# Fitting a nanobody to the strands and loops of a DUF7352 protein

The site on this DUF7352 domain-containing protein mixes two kinds of chemistry. Aromatic rings and prolines invite hydrophobic contact, but beside them lie lysines, glutamates and backbone groups that are costly to bury without a polar partner. A nanobody has to cover the first kind while accommodating the second.

Target sequence: MRIWKFPLVVTDRQSVLMPAGANLLDVQMQGDECCLWALCDEKAPLSTRHLAMYGTGNPMPDNPGKYVATFQMRGGSLVFHAFESPDLTYTGH

Starting nanobody: QVQLQESGGGLVQAGGSLRLSCAVSGIIFSILAAYWYRQAPGKQRELVAIIFSDGHAKYADSAKGRFTISRDNTKNTVYLQMDNLKPEDTAVYYCNADVDDLLYWGQGTQVTVSS

In silico complex, binder last:
């Protein structure tokens, strides 16, 4: 198990491949790079994780998923909240 | 400062092979992890392969069995061996690395696979 860093794009939704079962720890800017830290099992196969980013004050969906982190850009003038989006293929009968 | 320079891209016929290289300069401590990403026109950038500092490699499903990521720590170089290339592998390939606990990107190298 090790903590690894993955690049993100600052955008509404994205998919990230990482070792399966990774525990998402934080999202922060390092200079101009948006980074996701996750606790990973290097032996696990890759799987897709879905992230969403919301600005403060923007409308939220009814089920935004699991909160991951809040991060700032432009010296604090832009603030985003990252969530792990729920699986869109679930059978919620 | 730290710089990544990709090479080895080009035009190749389907079924052929290419070896991409990513030379990393300006390292103070180490390359902690290295990645190959690719981006086709009109598509989202996607991870192709990871190599961790302990030498474990992981591959996206599209790359398994055809691509091999490796590293030579004496040359500070990361490689992607691409075999049995298909037209859908056509993309710009980017080296990405966690060097001294910061992420760096190369400029990208074009790979074009003709049928």
């Amino acid at each position: 198990m090790r903590i690894w860093k993955f690049p993100l794009v600052v955008t509404d939704r994205q998919s990230v491949l990482m070792p399966a079962g990774a525990n998402l720890l934080d999202v922060q800017m390092q200079g101009d790079e948006c980074c996701l830290w996750a606790l990973c099992d290097e032996k696990a196969p890759l799987s897709t994780r879905h992230l969403a980013m919301y600005g403060t004050g923007n409308p939220m969906p009814d089920n935004p998923g699991k909160y991951v982190a809040t991060f700032q850009m432009r010296g604090g003038s832009l603030v985003f909240h990252a969530f792990e989006s729920p699986d869109l293929t679930y059978t919620g009968h | 400062q730290v710089q990544l320079q990709e090479s080895g891209g080009g035009l190749v016929q389907a079924g052929g092979s290419l070896r991409l290289s990513c030379a990393v300069s300006g390292i103070i401590f180490s390359i902690l992890a290295a990645y190959w990403y690719r981006q086709a026109p009109g598509k989202q950038r996607e991870l192709v392969a990871i190599i961790f500092s302990d030498g474990h490699a992981k591959y996206a499903d599209s790359a398994k069995g055809r691509f091999t990521i490796s590293r030579d720590n004496t040359k500070n170089t990361v490689y992607l061996q691409m075999d049995n290339l298909k037209p859908e592998d056509t993309a710009v390939y980017y080296c990405n690395a966690d060097v001294d606990d910061l992420l760096y990107w190369g400029q990208g190298t074009q790979v074009t696979v003709s049928s």

All structures and outcomes here are computed predictions, and none has been checked by experiment. Residues are numbered sequentially along each chain, with no antibody numbering scheme.

At the start, the binder's CDR1 loop lies against target Trp4, Lys5 and Phe6. CDR2 reaches from target Trp4 to the loop around Glu42 and Lys43, while CDR3 meets target Lys5, Pro7, Gln30 and Cys35. The framework adds contacts with target Pro7, Leu17 and Glu33. Each mutant is made from the best design so far, called the template, and its replacements are kept only if it improves on that design.

## Across the CDR loops

Relative to the template, L32F, F52Q, N96I and L103P together make the nanobody a far poorer predicted binder. In the template, binder Phe52 rests against target Trp4 and Glu42, and binder Leu103 against target Lys5, Pro7 and Cys35. Binder Leu32 and Asn96 only graze the surface. The mutant cannot be placed reliably, and no single replacement can be blamed.

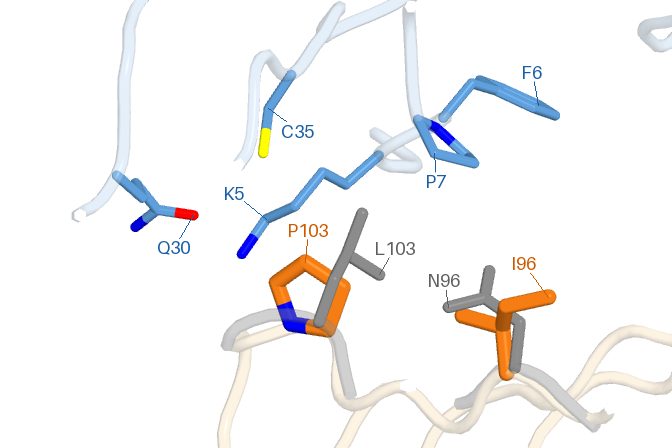
L103P and N96I are laid onto the template's pose, with old side chains in gray, new ones in orange, and target Lys5, Phe6, Pro7, Gln30 and Cys35 in blue. Each close-up shows one of several predicted models, with close polar atoms joined by dashes; the discussion ignores those that don't recur across predictions.

The mutant combining F52G, D54N, K58Y and Y59N is expected to bind far less avidly than the template. It removes the charge of binder Asp54 near target Glu42, but also the Phe52 ring and the Lys58 amine, which hydrogen-bonds to the backbone of target Lys43. Binder Tyr59 has little contact to lose. The losses may outweigh any relief of repulsion, though the new arrangement is uncertain.

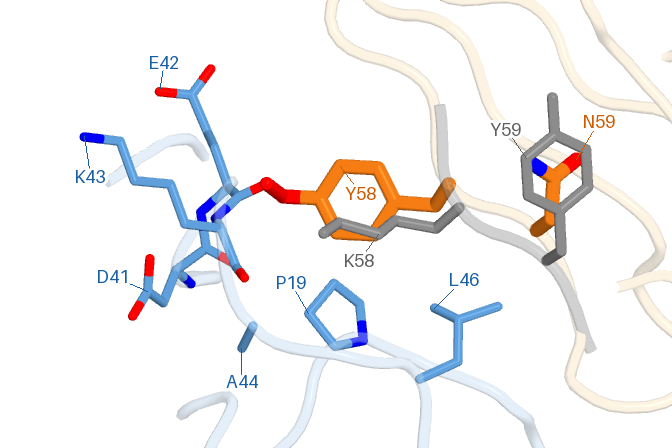
K58Y and Y59N appear with target Glu42, Lys43, Ala44 and Leu46.

## Along the target strand from Trp4 to Pro7

After D98E, the binder is predicted to lose affinity relative to the template. Binder Asp98 only brushes target Lys5, and glutamate keeps the charge while adding a methylene. With no dependable structure for the mutant, the contacts do not explain the loss.

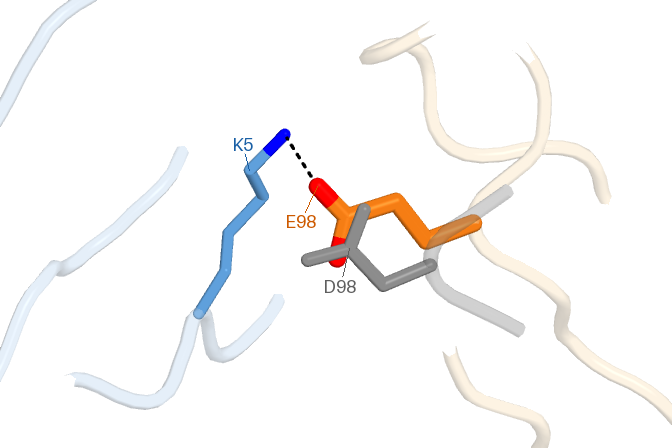
D98E is shown beside target Lys5.

L32E makes the nanobody a poorer binder than the template in the prediction. Binder Leu32 sits at the fringe of target Trp4, and the glutamate's position is unresolved. A nonpolar side chain may suit the neighborhood of this ring better, even with little direct contact.

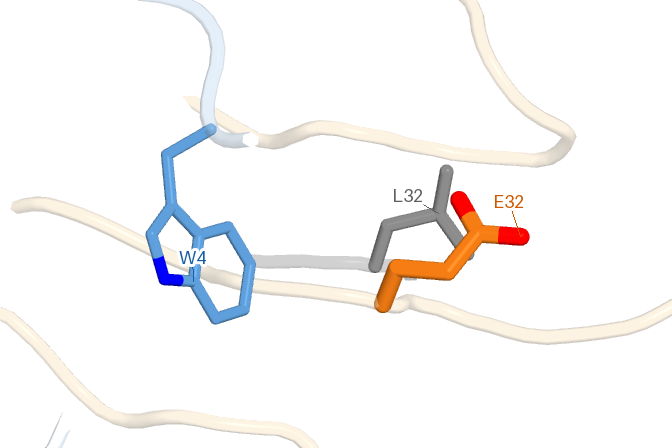
L32E is shown beside target Trp4.

The Y35W mutant is expected to bind less avidly than the template. Binder Tyr35 leans on target Phe6 and hydrogen-bonds to the backbone of target Lys5. Tryptophan is still aromatic, but the mutant finds no convincing fit, perhaps because the double ring is too wide.

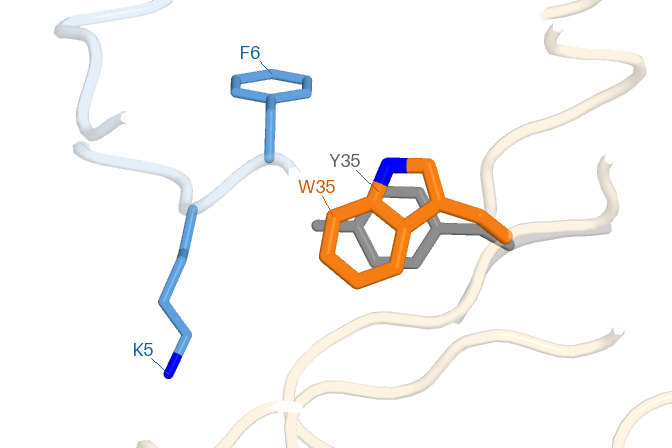
Y35W appears with target Lys5 and Phe6.

After L103W, the binder shows a large loss in computed affinity against the template. Binder Leu103 nestles among target Lys5, Pro7 and Cys35. The mutant's contacts cannot be assigned, but a rigid indole plausibly overfills a space that suits leucine.

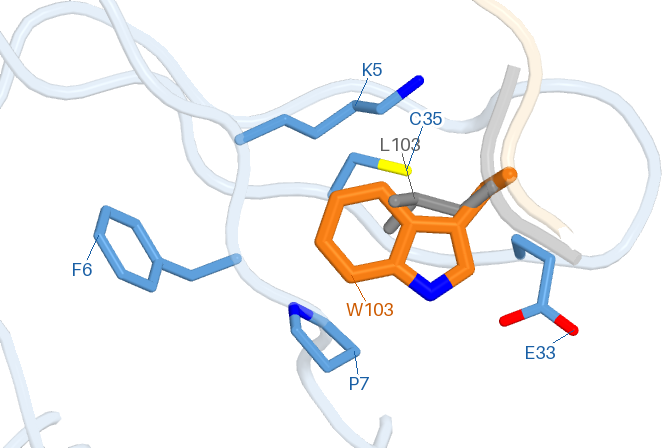
L103W is drawn among target Lys5, Phe6, Pro7, Glu33 and Cys35.

Relative to the template, Y35D yields a far poorer predicted binder. It removes the binder ring that meets target Phe6, and no trustworthy complex emerges. Aspartate is probably too short to replace that contact, and it would bring a charge close to a nonpolar surface.

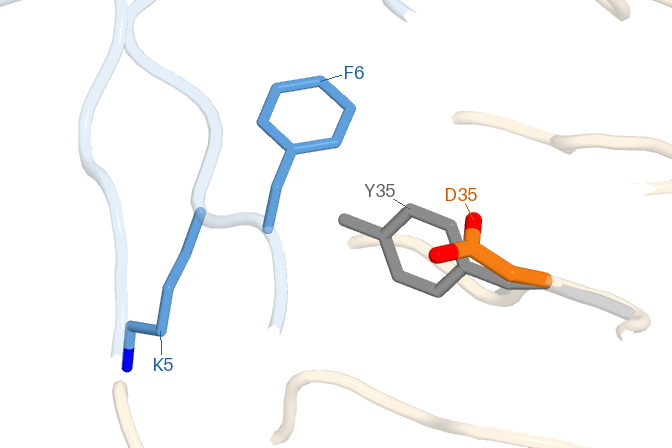
Y35D is laid onto the template's pose beside target Lys5 and Phe6.

## CDR3 and the wider binding face

The L102N mutant is predicted to hold the target less tightly than the template does. Binder Leu102 lies against target Gln30. Asparagine could in principle hydrogen-bond to a glutamine, but no reliable structure supports this, and the small polar side chain may offer less useful packing surface.

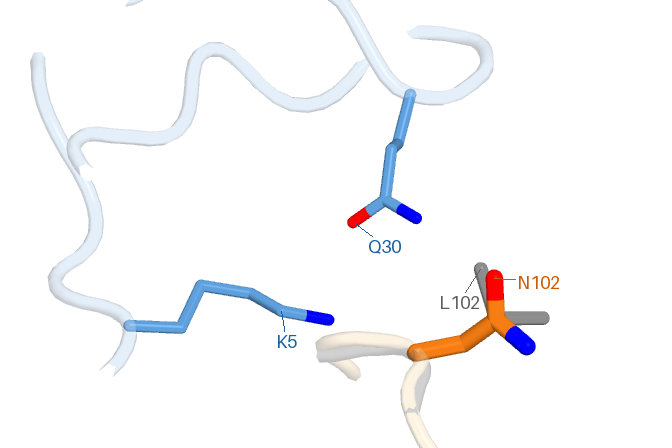
L102N appears with target Lys5 and Gln30.

After L32N, Y35W, F52V and L103K, predicted affinity falls far below the template's. These replacements alter binder residues facing target Trp4 through Pro7, and the resulting orientation is unclear. Y35W is already unfavorable alone, and losing a ring at 52 or adding a charge at 103 may compound it, but their shares cannot be separated.

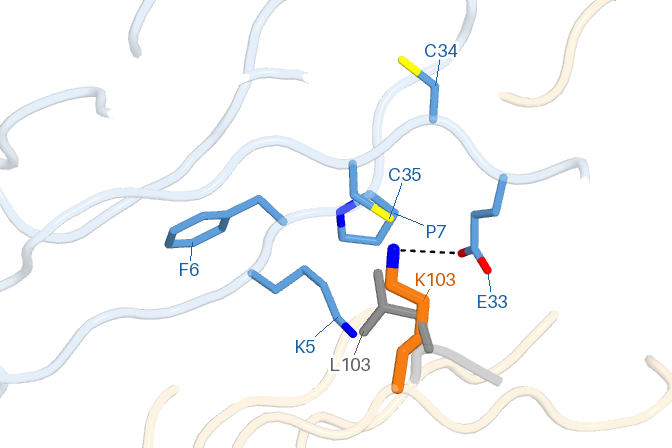
L103K is drawn among target Lys5, Pro7, Glu33 and Cys35.

## The binder's tyrosines and the Pro7 patch

Compared with the template, Y59W gives a poorer modelled binder. Binder Tyr59 makes only glancing contact with target Leu46, and the mutant has no well-defined placement. Extra bulk may be awkward here, though so faint a contact explains little.

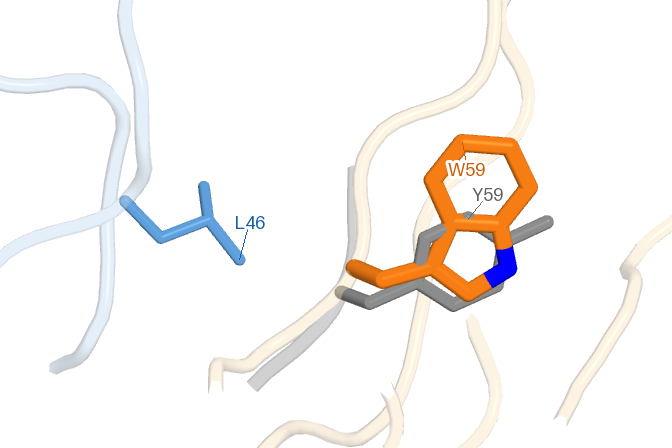
Y59W is shown beside target Leu46.

The Y35F mutant is expected to bind far more avidly than the template. Without its hydroxyl, binder residue 35 loses the hydrogen bond to the backbone of target Lys5, but its ring now meets target Pro7 as well as Phe6. Elsewhere, binder Phe52 gains contact with target Pro19, and binder Leu103 with target Glu33.

A buried hydrogen bond has to repay the cost of stripping water from its partners. This one may not, or it may hold the ring away from its best seat. The mutant becomes the template.

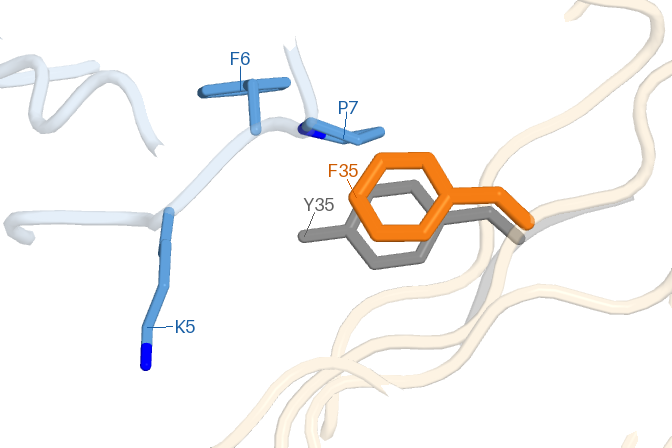
Y35F appears with target Lys5, Phe6 and Pro7.

After L103I, the binder suffers a large predicted loss in affinity relative to the new template. Binder Leu103 now touches target Lys5, Pro7, Glu33 and Cys35, whereas the isoleucine mutant cannot be positioned with confidence. The two side chains are isomers, so shape is the likely issue: isoleucine branches right next to the backbone.

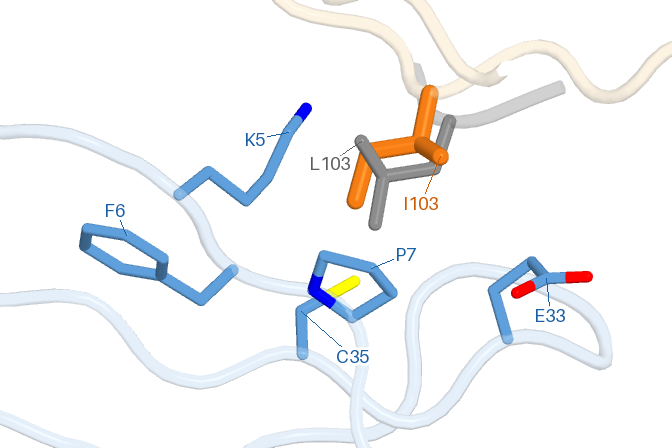
L103I is drawn among target Lys5, Pro7, Glu33 and Cys35.

Relative to the template, Y59F leaves the nanobody a roughly equivalent predicted binder. Either ring just skims target Leu46, suggesting that the hydroxyl matters little. Binder Lys58 gains hydrogen bonds to the backbone of target Glu42 and Ala44 without a clear overall benefit, so Tyr59 stays.

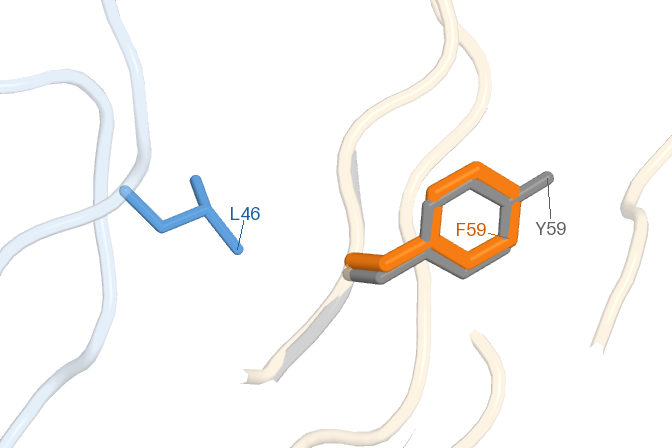
Y59F is shown beside target Leu46.

## Around target Gln30, Trp4 and Lys5

The L102R mutant is predicted to bind more avidly than the template. Binder Arg102 lies against target Gln30 as leucine does, and binder Asp98 gains contact with target Lys5. Arginine's long stem may preserve packing that asparagine cannot, while its charged tip can stay in water. Arg102 joins Phe35 in the template.

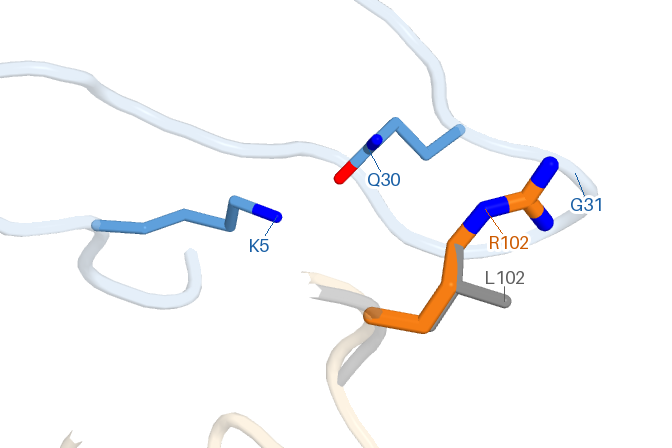
L102R appears with target Lys5, Gln30 and Gly31.

After F52V, computed affinity drops far below that of the template. Binder Phe52 spans target Trp4, Pro19 and Glu42, and the valine mutant has no reliable binding geometry. Valine is hydrophobic too, but probably lacks the reach and flat face to cover this patch.

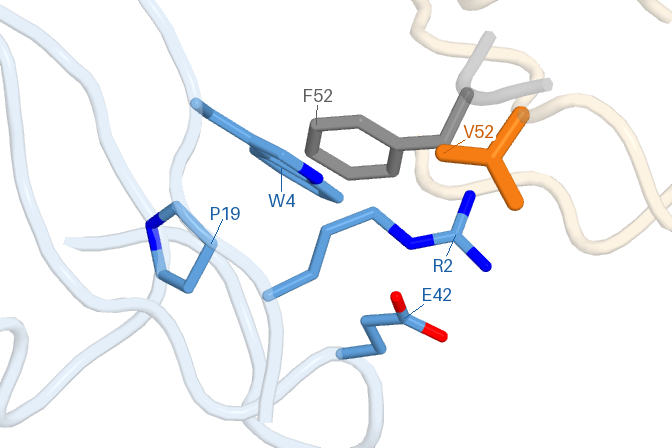
F52V is drawn among target Arg2, Trp4, Pro19 and Glu42.

L103M produces a binder predicted to be about equal to the template. Methionine keeps leucine's contacts with target Lys5, Pro7, Glu33 and Cys35, probably because its flexible chain adapts to the same space. In CDR2, binder Asp54 gains contact with target Arg2 and Trp4, while binder Phe52 loses target Glu42. Target Lys43 also loses its contact with binder His56 and its hydrogen bond from binder Lys58. The template keeps Leu103.

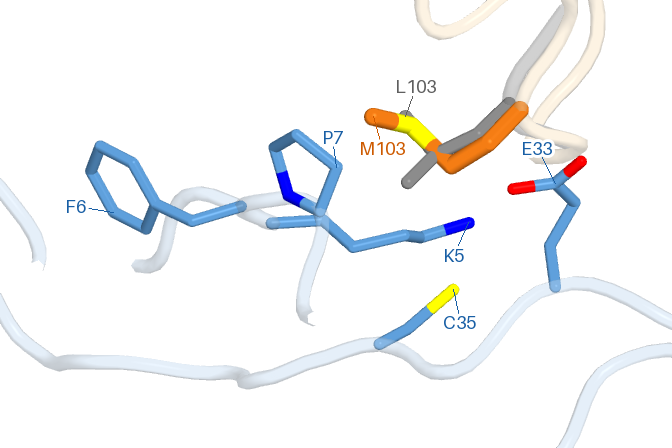
L103M is drawn among target Lys5, Pro7, Glu33 and Cys35.

The L32N mutant is expected to bind less avidly than the template. Binder residue 32 stays at the margin of target Trp4, but binder Asp101 loses its salt bridge to target Lys5. Together with L32E, this suggests that leucine helps indirectly, perhaps by supporting the shape of the binding loops.

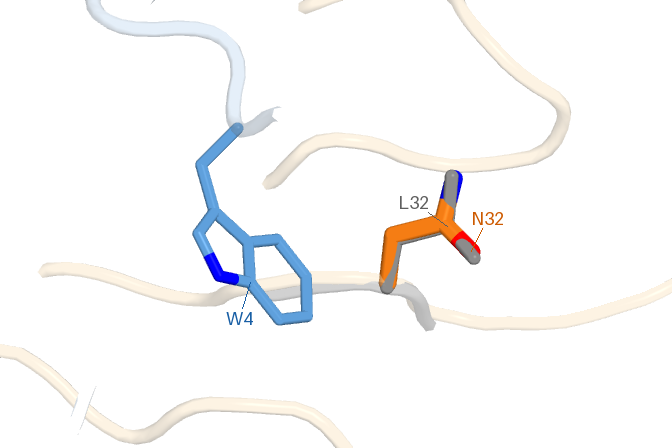
L32N is shown beside target Trp4.

After F35R, the binder shows a predicted loss in affinity relative to the template. Arginine keeps contact with target Phe6 and Pro7 and restores the hydrogen bond to the Lys5 backbone, while binder Ile50 gains target Leu46. However, binder Asp98 loses its packing with target Lys5, and binder Leu103 with target Glu33. As with tyrosine, the hydrogen bond seems worth less than a well-fitted nonpolar ring.

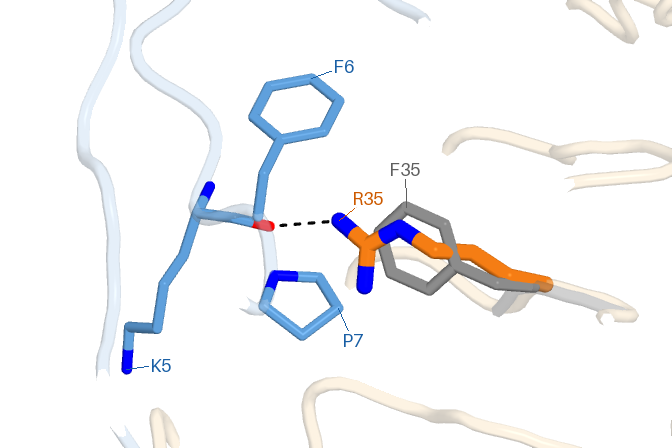
F35R appears with target Lys5, Phe6 and Pro7.

## CDR2 and the target's Glu42 loop

Relative to the template, S30N, D54V, H56V and K58R together make the nanobody a better predicted binder. Binder Val54 removes a negative charge near target Glu42 and sits against target Arg2, Trp4 and Glu42. Binder Val56 keeps the histidine's contacts with target Glu42 and Lys43. Where binder Lys58 hydrogen-bonds to the backbone of target Lys43, Arg58 also bonds to that of Glu42 and Ala44. Binder Ile50 gains contact with target Leu46, while binder residue 30 makes no lasting contact before or after.

Reduced repulsion and broader hydrogen bonding are both plausible contributors, but no replacement is tested alone. All four are carried forward.

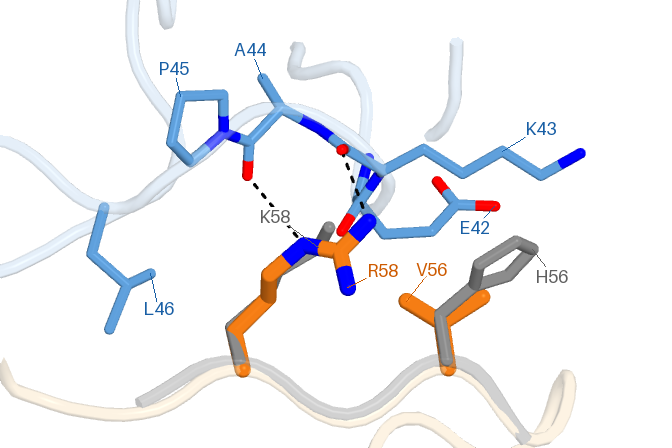
K58R and H56V appear with target Glu42, Lys43, Ala44, Pro45 and Leu46.

## The whole interface

The best design carries S30N, Y35F, D54V, H56V, K58R and L102R. It is predicted to bind far better than the starting nanobody, and its interface is modelled with confidence.

Final sequence: QVQLQESGGGLVQAGGSLRLSCAVSGIIFNILAAFWYRQAPGKQRELVAIIFSVGVARYADSAKGRFTISRDNTKNTVYLQMDNLKPEDTAVYYCNADVDDRLYWGQGTQVTVSS

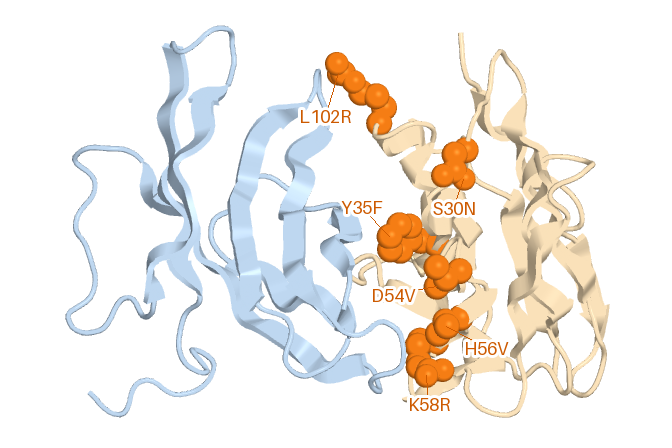
The final complex has the target in pale blue and the binder in pale orange, with side chains that differ from the start as orange spheres.

The predictions favor a closely fitted hydrophobic center built on three binder positions. Position 35 does best with phenylalanine against target Phe6 and Pro7. Position 52 favors keeping its phenylalanine, which ends up across target Trp4, Phe6, Pro19 and Glu42. Position 103 takes leucine or methionine among target Lys5, Pro7, Glu33 and Cys35. The binder's framework residues Tyr37, Leu47 and Trp105 extend this surface, although they are never varied.

Around that center, the favored design uses polar side chains. Binder Asp98 and Asp101 form salt bridges with target Lys5, and binder Arg102 lies along target Gln30. Facing the target's Glu42 loop, binder Val54, Val56 and Arg58 are favored as part of a combination.

The predictions argue against a wider ring, a hydroxyl or a charge at binder position 35, a small side chain at 52, and tryptophan or isoleucine at 103. Toward the edges, they disfavor polar replacements for Leu32, tryptophan at 59, glutamate at 98 and asparagine at 102. At the center of this site, they reward the fit of a nonpolar side chain over an extra hydrogen bond.